The surface the binder covered was a largely helical stretch in the C-terminal part of a DUF4041 domain-containing protein from Acinetobacter, where aromatic and aliphatic side chains lay among polar and charged ones. The target sequence may represent just one domain. All structures and binding effects here were computed, and none was measured.

Target: MAQRGRPAKVLSSSDLSELLLFIRSLPFIKKNQENALNLLQRAEQDFDEAEMKVLKSADREKLLFQQRQGLLEQIKLKEKNQQKLFENELEILALEKNRQEREDFFRLDRALESYMKIQKAVLNDRIRLENERRRDVLKKSGKSISEAQKRRNEQNRRKYELGGAVLAAFKKLNKDIESLTPEQIQNIIINNITFVKQVKHSEIFKEVAKHQENYFKQRNLFLDVLDGLTKWSKSNKKLSTIEIEKRKSKYEE

Starting binder, a 91-residue miniprotein: MSRAERLLRILRALMRALFENNDEFADFNAEAQRRALRAFRRYDADNPEDNLEELEEEVREVARRMGLDPDAELEIRVRGDDAELRLVRRR

In silico complex, binder last:
């Protein structure tokens, strides 16, 4: 069950006018937007609690829609600038070109919502984890959650911290992954680690690794040894040993 | 230069390019990576030279998947000790 949010925003006359213009600008509207539109068209705008709840829900939907449109414009800018696009971004662009019918309009909207959820998951989870840490620091006694729920919350916090570490690592590498799907990120990580593992299992690299402990020195010596291998050998282990002996002192200095 | 020596030079250049991509954690073409590693494993396994035709085709296919002209890259010239070749062409 979600915690109670902050006090509900009071919608000003300006907020209601903007909401009306927004809903009227849409080619297709949802049922809650239709209900809000009917309320906004009334001459008397003295709304009761239930009517104001409808208007606040529609205002929230307006803000979310505008955020999704902002993401769509960013994807279109990436295409215009000939930047690499991932499969989900290509799907969004295809849906955008075919938004002539009611169903196509909402298909695009759902695709953007899914895209936004993935991109914001780690950032929003950092904010949530900080709030949970503040509650834990202030908690002294008497206030408790069941052990099962406490374990679940801790597992979720750990998962979000791990996601944040991935984002931070790629930021340090100057690689923007915020537009990538989790599957795409997983494939990049797996492919790069698998490459190194498969090279390390080669006989040539195993011989090199006997002479250096630091991976980068091992890798550089390995590449230098490869430059020295000029023959197809029946025993690359012995030939590699000879080339290693010629070159290993370079990396001891 | 023998065919075997030319293929070894290209294989070394491809391995350097793969490590350069790995240093940048690149979104590398997974099939090109698998083929390059397969070619390297055939060399690493002390294969006799009678498999050179298969190795050449694997090396050429890796070059294509990296966006390189395989015929241009197979005419690599050696100049000094730093005959490192940039396999990144035609972007």
């Amino acid at each position: 069950m979600a915690q109670r949010g902050r006090p509900a925003k009071v919608l000003s006359s300006s907020d209601l006018s903007e909401l009306l213009l927004f809903i009227r600008s849409l080619p297709f509207i949802k049922k809650n937007q239709e209900n809000a539109l009917n309320l906004l068209q009334r001459a008397e705008q003295d709304f009761d609690e239930a009517e104001m709840k409808v208007l606040k829900s529609a205002d929230r939907e307006k803000l979310l829609f505008q955020q999704r449109q902002g993401l769509l414009e960013q994807i279109k800018l990436k295409e215009k600038n000939q930047q690499k696009l991932f499969e989900n971004e290509l799907e969004i662009l295809a849906l955008e070109k075919n938004r002539q019918e009611r169903e196509d309009f909402f298909r695009l909207d759902r695709a953007l919502e899914s895209y936004m959820k993935i991109q914001k998951a780690v950032l929003n989870d950092r904010i949530r984890l900080e709030n949970e840490r503040r509650r834990d620091v202030l908690k002294k006694s008497g206030k408790s959650i069941s052990e099962a729920q406490k374990r679940r919350n801790e597992q979720n916090r750990r998962k979000y911290e791990l996601g944040g570490a991935v984002l931070a690592a790629f930021k340090k590498l100057n690689k923007d992954i915020e537009s990538l799907t989790p599957e795409q990120i997983q494939n990049i990580i797996i492919n790069n680690i698998t490459f190194v593992k498969q090279v390390k299992h080669s006989e040539i690299f195993k011989e090199v690794a006997k002479h250096q402990e630091n991976y980068f020195k091992q890798r550089n010596l390995f590449l230098d040894v490869l430059d020295g291998l000029t023959k197809w050998s029946k025993s690359n282990k012995k030939l590699s040993t000879i080339e290693i002996e010629k070159r290993k002192s370079k990396y001891e200095e | 230069m023998s065919r075997a020596e030319r293929l070894l030079r290209i294989l070394r250049a491809l391995m350097r390019a793969l490590f350069e991509n790995n240093d940048e954690f690149a979104d590398f073409n997974a099939e090109a990576q698998r083929r390059a590693l397969r070619a390297f494993r055939r060399y690493d396994a002390d294969n006799p030279e009678d498999n050179l035709e298969e190795l050449e085709e694997e090396v050429r296919e890796v070059a294509r998947r990296m966006g390189l002209d395989p015929d241009a890259e197979l005419e690599i010239r050696v100049r000094g000790d730093d005959a490192e070749l940039r396999l990144v062409r035609r972007r």

The binder lay against this surface mainly through its first two helices and the loop between them. Every residue numbered above 91 below is the target's. Each design made one swap in the template, meaning the best binder up to that point, and was compared with it.

The first design put histidine in place of Phe19, on the binder's first helix, where the ring had packed against the target's Phe195, Val199, Arg219, Phe222 and Leu223. Predicted affinity was much lower, and the model could not place the binder reliably. Histidine is smaller and more polar, and probably suited this mostly hydrophobic pocket poorly.

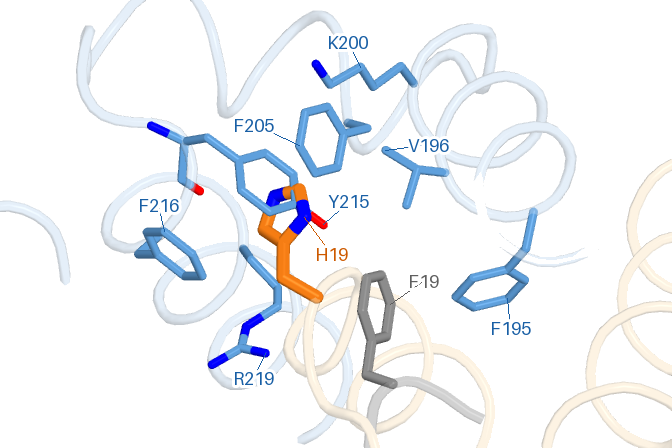
Histidine in place of Phe19 near the target's Phe195, Tyr215 and Arg219, with the old side chain gray, the new one orange and target residues blue. Throughout, dashed lines are the polar contacts of just the one model drawn; only those that persist from model to model count as bonds in the text.

Next came glycine in place of Ala26, a binder loop residue whose backbone hydrogen-bonded to the target's Asn192. The calculation strongly favored it, and Gly26 entered the template. The bond to Asn192 remained, while the binder's Arg12 lost a bond to the Leu226 backbone and Met15 left Phe195. These contacts do not explain the gain, though glycine may have let the loop adopt an easier backbone conformation.

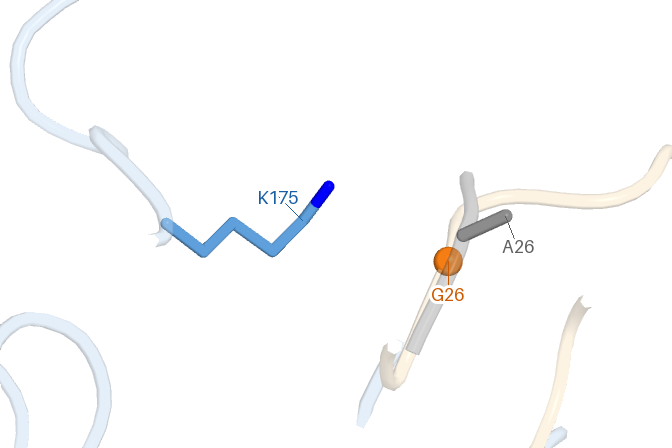
Glycine in place of Ala26, with the target's Lys175.

Alanine was then tried in place of Asn22, at the end of the first helix, which had hydrogen-bonded to both the side chain and backbone of the target's Asn192 and rested against Phe195. The predicted effect was negative. Alanine touched both residues but made neither bond, and the binder's Gln33 traded its hold on Asn191 for a bond to Asn192. A methyl group apparently could not replace the pairing of two amides.

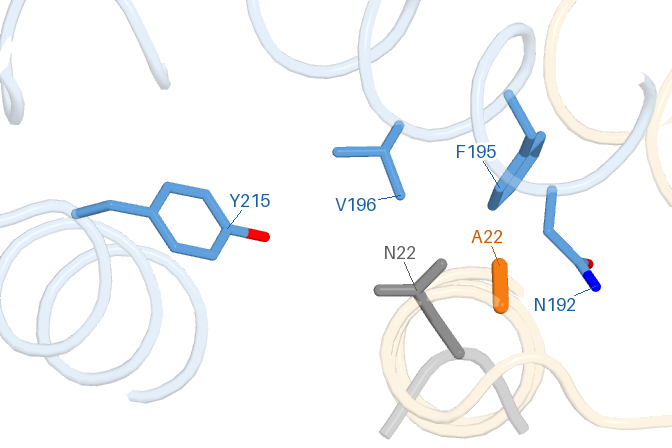
Alanine in place of Asn22, with the target's Asn192, Phe195, Val196 and Tyr215.

Another design had lysine in place of Phe25, the binder loop residue that sat among the target's Phe170, Leu173, Ile188, Ile189 and Asn192. It was far inferior by the score and yielded no dependable binding mode. The likely cause was the exchange of a broad nonpolar ring for a flexible, charged chain in a greasy patch.

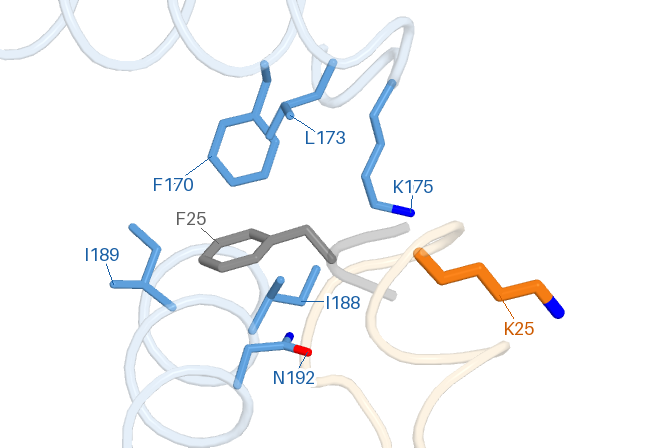
Lysine in place of Phe25, with the target's Phe170, Leu173, Ile188 and Ile189.

On the binder's second helix, lysine went in place of Asp44, which had touched the target's Ser202 and Glu203 and hydrogen-bonded to the backbone of Glu203 and Ile204. This swap was expected to hurt badly, and the binder's position became uncertain. A carboxylate can accept hydrogen bonds from backbone amides and a lysine side chain cannot, which may have outweighed any attraction to Glu203.

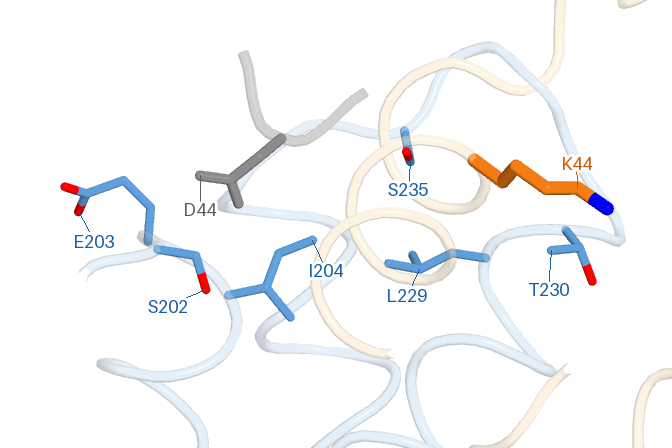
Lysine in place of Asp44, with the target's Ser202, Glu203 and Ile204.

Asparagine in place of Pro48 altered a residue on the binder's third helix that only grazed the target's Ser233. The calculation strongly disfavored it and settled on no trustworthy arrangement. So slight a contact cannot account for that, but proline's rigidity may have helped shape the start of this helix.

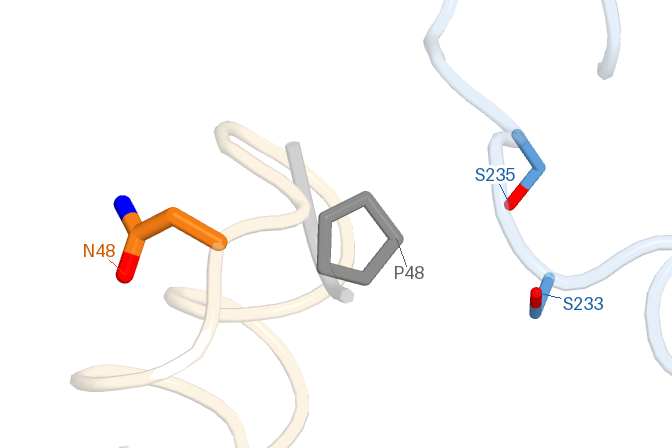
Asparagine in place of Pro48, with the target's Ser233 and Ser235.

Glutamate in place of Arg41 reversed a charge on the binder's second helix, where arginine had only brushed the target's Gln198. This design was superior by the score and became the template, carrying both Gly26 and Glu41. The glutamate hydrogen-bonded to Ser202 and the backbone of Glu203, and packed against Glu203 and Ile204. The binder also shifted: its Arg9 reached Thr230, Phe28 reached Asn191 and Phe25 exchanged Ile189 for Lys175, while Arg16 lost its salt bridge to Asp227. A hydrogen-bond acceptor seemed to suit this polar spot, though the repositioning may also have contributed.

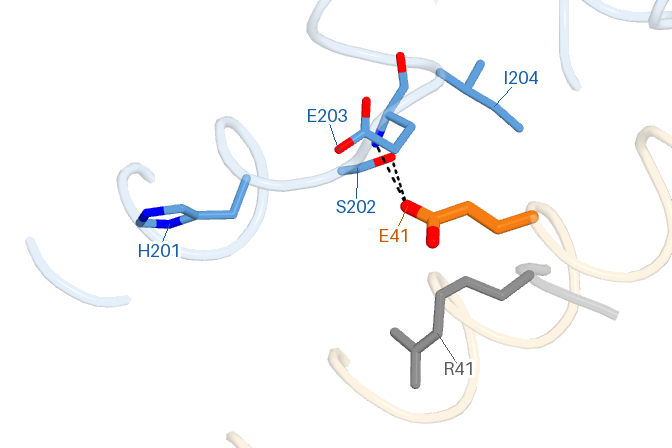
Glutamate in place of Arg41, with the target's His201, Ser202, Glu203 and Ile204.

The following design carried phenylalanine in place of Tyr43, a second-helix residue that by then made only glancing contact with the target's Trp232 and Leu239. Predicted affinity was lower. The ring now packed against Leu229, but the binder's Arg9 left Thr230, Arg34 lost its bond to Gln198 and Glu41 left Ile204. The tyrosine hydroxyl had no evident bonding partner on the target, so its removal may have acted indirectly, through the seating of the helix.

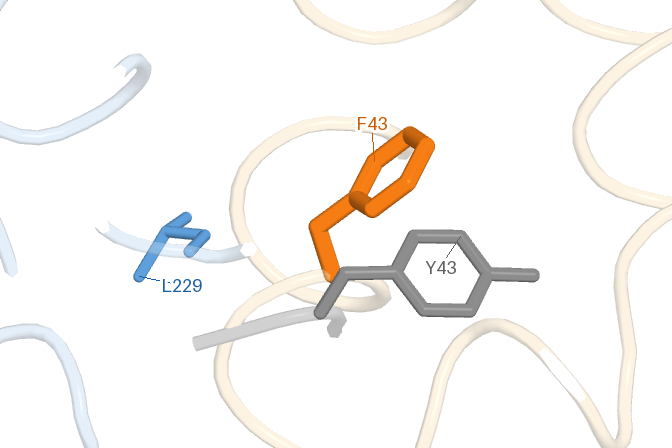
Phenylalanine in place of Tyr43, with the target's Leu229.

In the loop after that helix, glycine was put in place of Asp46, whose backbone hydrogen-bonded to the target's Trp232. The predicted effect was strongly negative. That bond survived, although the binder's Glu41 now merely touched Ser202 instead of bonding to it. This seems a small change for so large a penalty, and glycine may also have loosened a loop that needed to stay ordered.

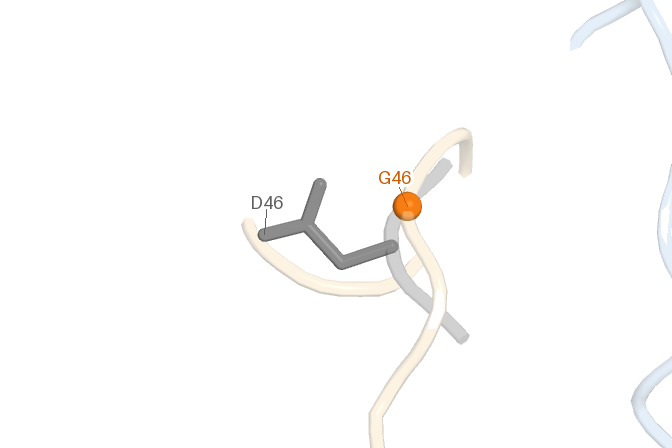
Glycine in place of Asp46, with no target residue close enough to be drawn.

Glutamate was tried in place of the binder's Phe25, which now contacted the target's Phe170, Leu173, Lys175, Ile188 and Asn192. The design was far inferior by the score, and no credible complex emerged. Even with Lys175 nearby, a negative charge fared as the positive one had, suggesting that the patch needed nonpolar bulk.

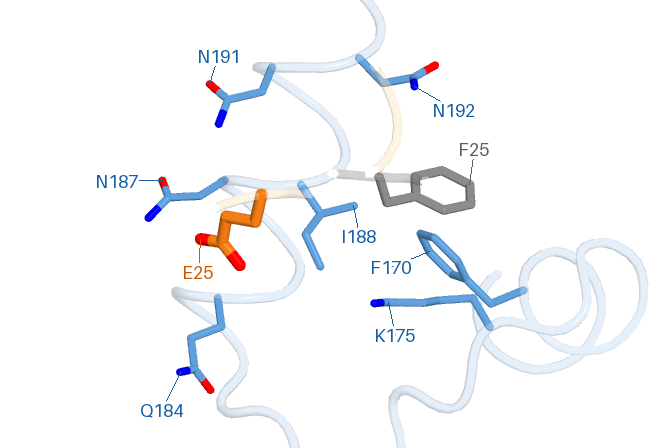
Glutamate in place of Phe25, with the target's Phe170, Lys175, Ile188 and Asn192.

Isoleucine in place of Phe40 changed a second-helix residue that lay against the target's Leu226 and Leu229. Predicted affinity fell a long way. Isoleucine reached only Leu226, and although the binder's Arg16 regained its salt bridge to Asp227, Leu18 left Phe195, Leu37 left Phe222 and Arg34 lost its bond to Gln198. The shorter, branched side chain probably could not span both leucines, unsettling the packing around it.

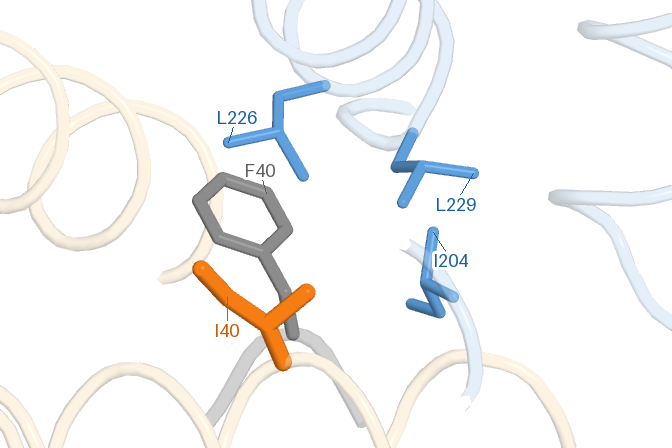
Isoleucine in place of Phe40, with the target's Ile204, Leu226 and Leu229.

Earlier on the same helix, valine went in place of Gln33, which had packed against the target's Phe195 and Gln198 and hydrogen-bonded to the Phe195 backbone. The swap was heavily disfavored by the calculation. Valine kept the packing but not the bond, and the binder also lost the Asn22 bond to Asn192 and the Asp23 salt bridge to Arg219. Glutamine's reach and amide likely helped hold this polar network in register.

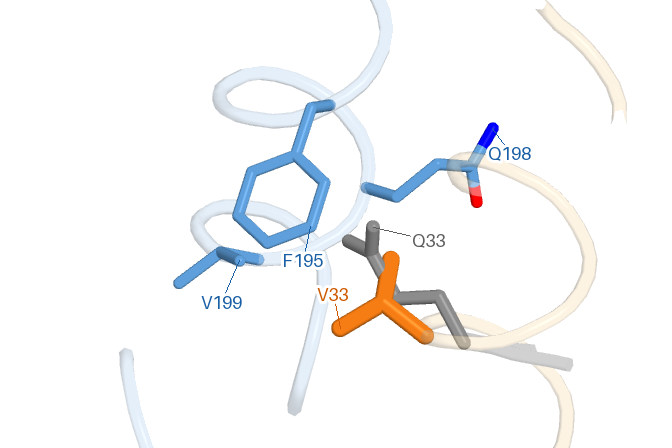
Valine in place of Gln33, with the target's Phe195, Gln198 and Val199.

Valine was also tried in place of Leu8, early in the binder's first helix, where leucine rested on the target's Thr230. It was expected to hurt severely, and the model found no convincing placement. That contact alone hardly explains the drop, but valine is shorter and less comfortable in a helix, and may have disturbed the binder's own structure.

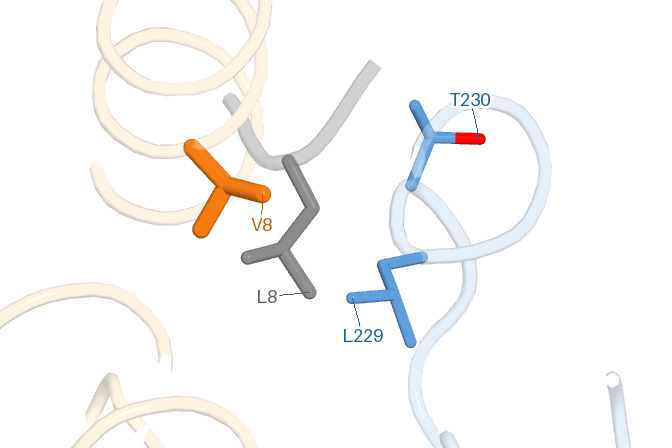
Valine in place of Leu8, with the target's Leu229 and Thr230.

Tryptophan in place of Phe19 enlarged the binder ring that sat among the target's Phe195, Val199, Arg219, Phe222 and Leu223. The predicted effect was large and negative. Tryptophan kept those neighbors except Phe195, while the binder's Asp23 lost its salt bridge to Arg219 and Phe25 came away from Phe170 and Leu173. The bigger ring may have pried the binder outward. Taken with histidine, this suggested a pocket closely matched to phenylalanine in size and polarity.

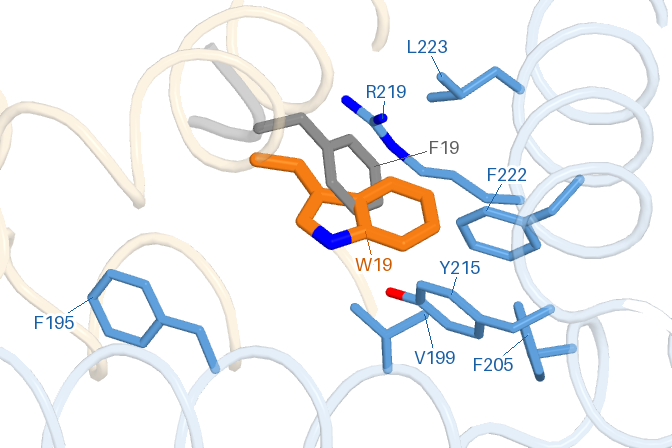
Tryptophan in place of Phe19, with the target's Phe195, Val199, Arg219, Phe222 and Leu223.

The best design overall therefore had glycine in place of Ala26 and glutamate in place of Arg41. It was far superior to the start by the score, and its interface was predicted with confidence.

Final binder: MSRAERLLRILRALMRALFENNDEFGDFNAEAQRRALRAFERYDADNPEDNLEELEEEVREVARRMGLDPDAELEIRVRGDDAELRLVRRR

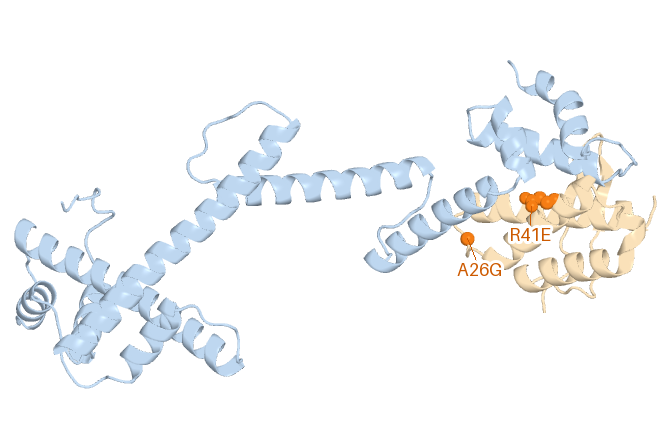
The final complex, with the target pale blue, the binder pale orange and the changed positions, Gly26 and Glu41, as orange spheres.

For this target, the predictions favored three phenylalanine anchors on the binder: Phe19 in the pocket around Phe195 and Phe222, Phe25 on the patch of Phe170, Leu173 and Ile188, and Phe40 across Leu226 and Leu229. Around them they favored hydrogen-bonding side chains: Asn22 facing Asn192, Gln33 reaching the Phe195 backbone, Glu41 at Ser202 and Glu203, and Asp44, which in the final model bonded to Leu239 and Ser240. Glycine was preferred at binder position 26 but not at 46, and Leu8, Tyr43 and Pro48 were best left alone despite their modest contacts. The calculation disfavored resizing the anchors at 19 and 40, putting either charge at 25, removing the amides at 22 and 33, and placing a positive charge at 41 or 44.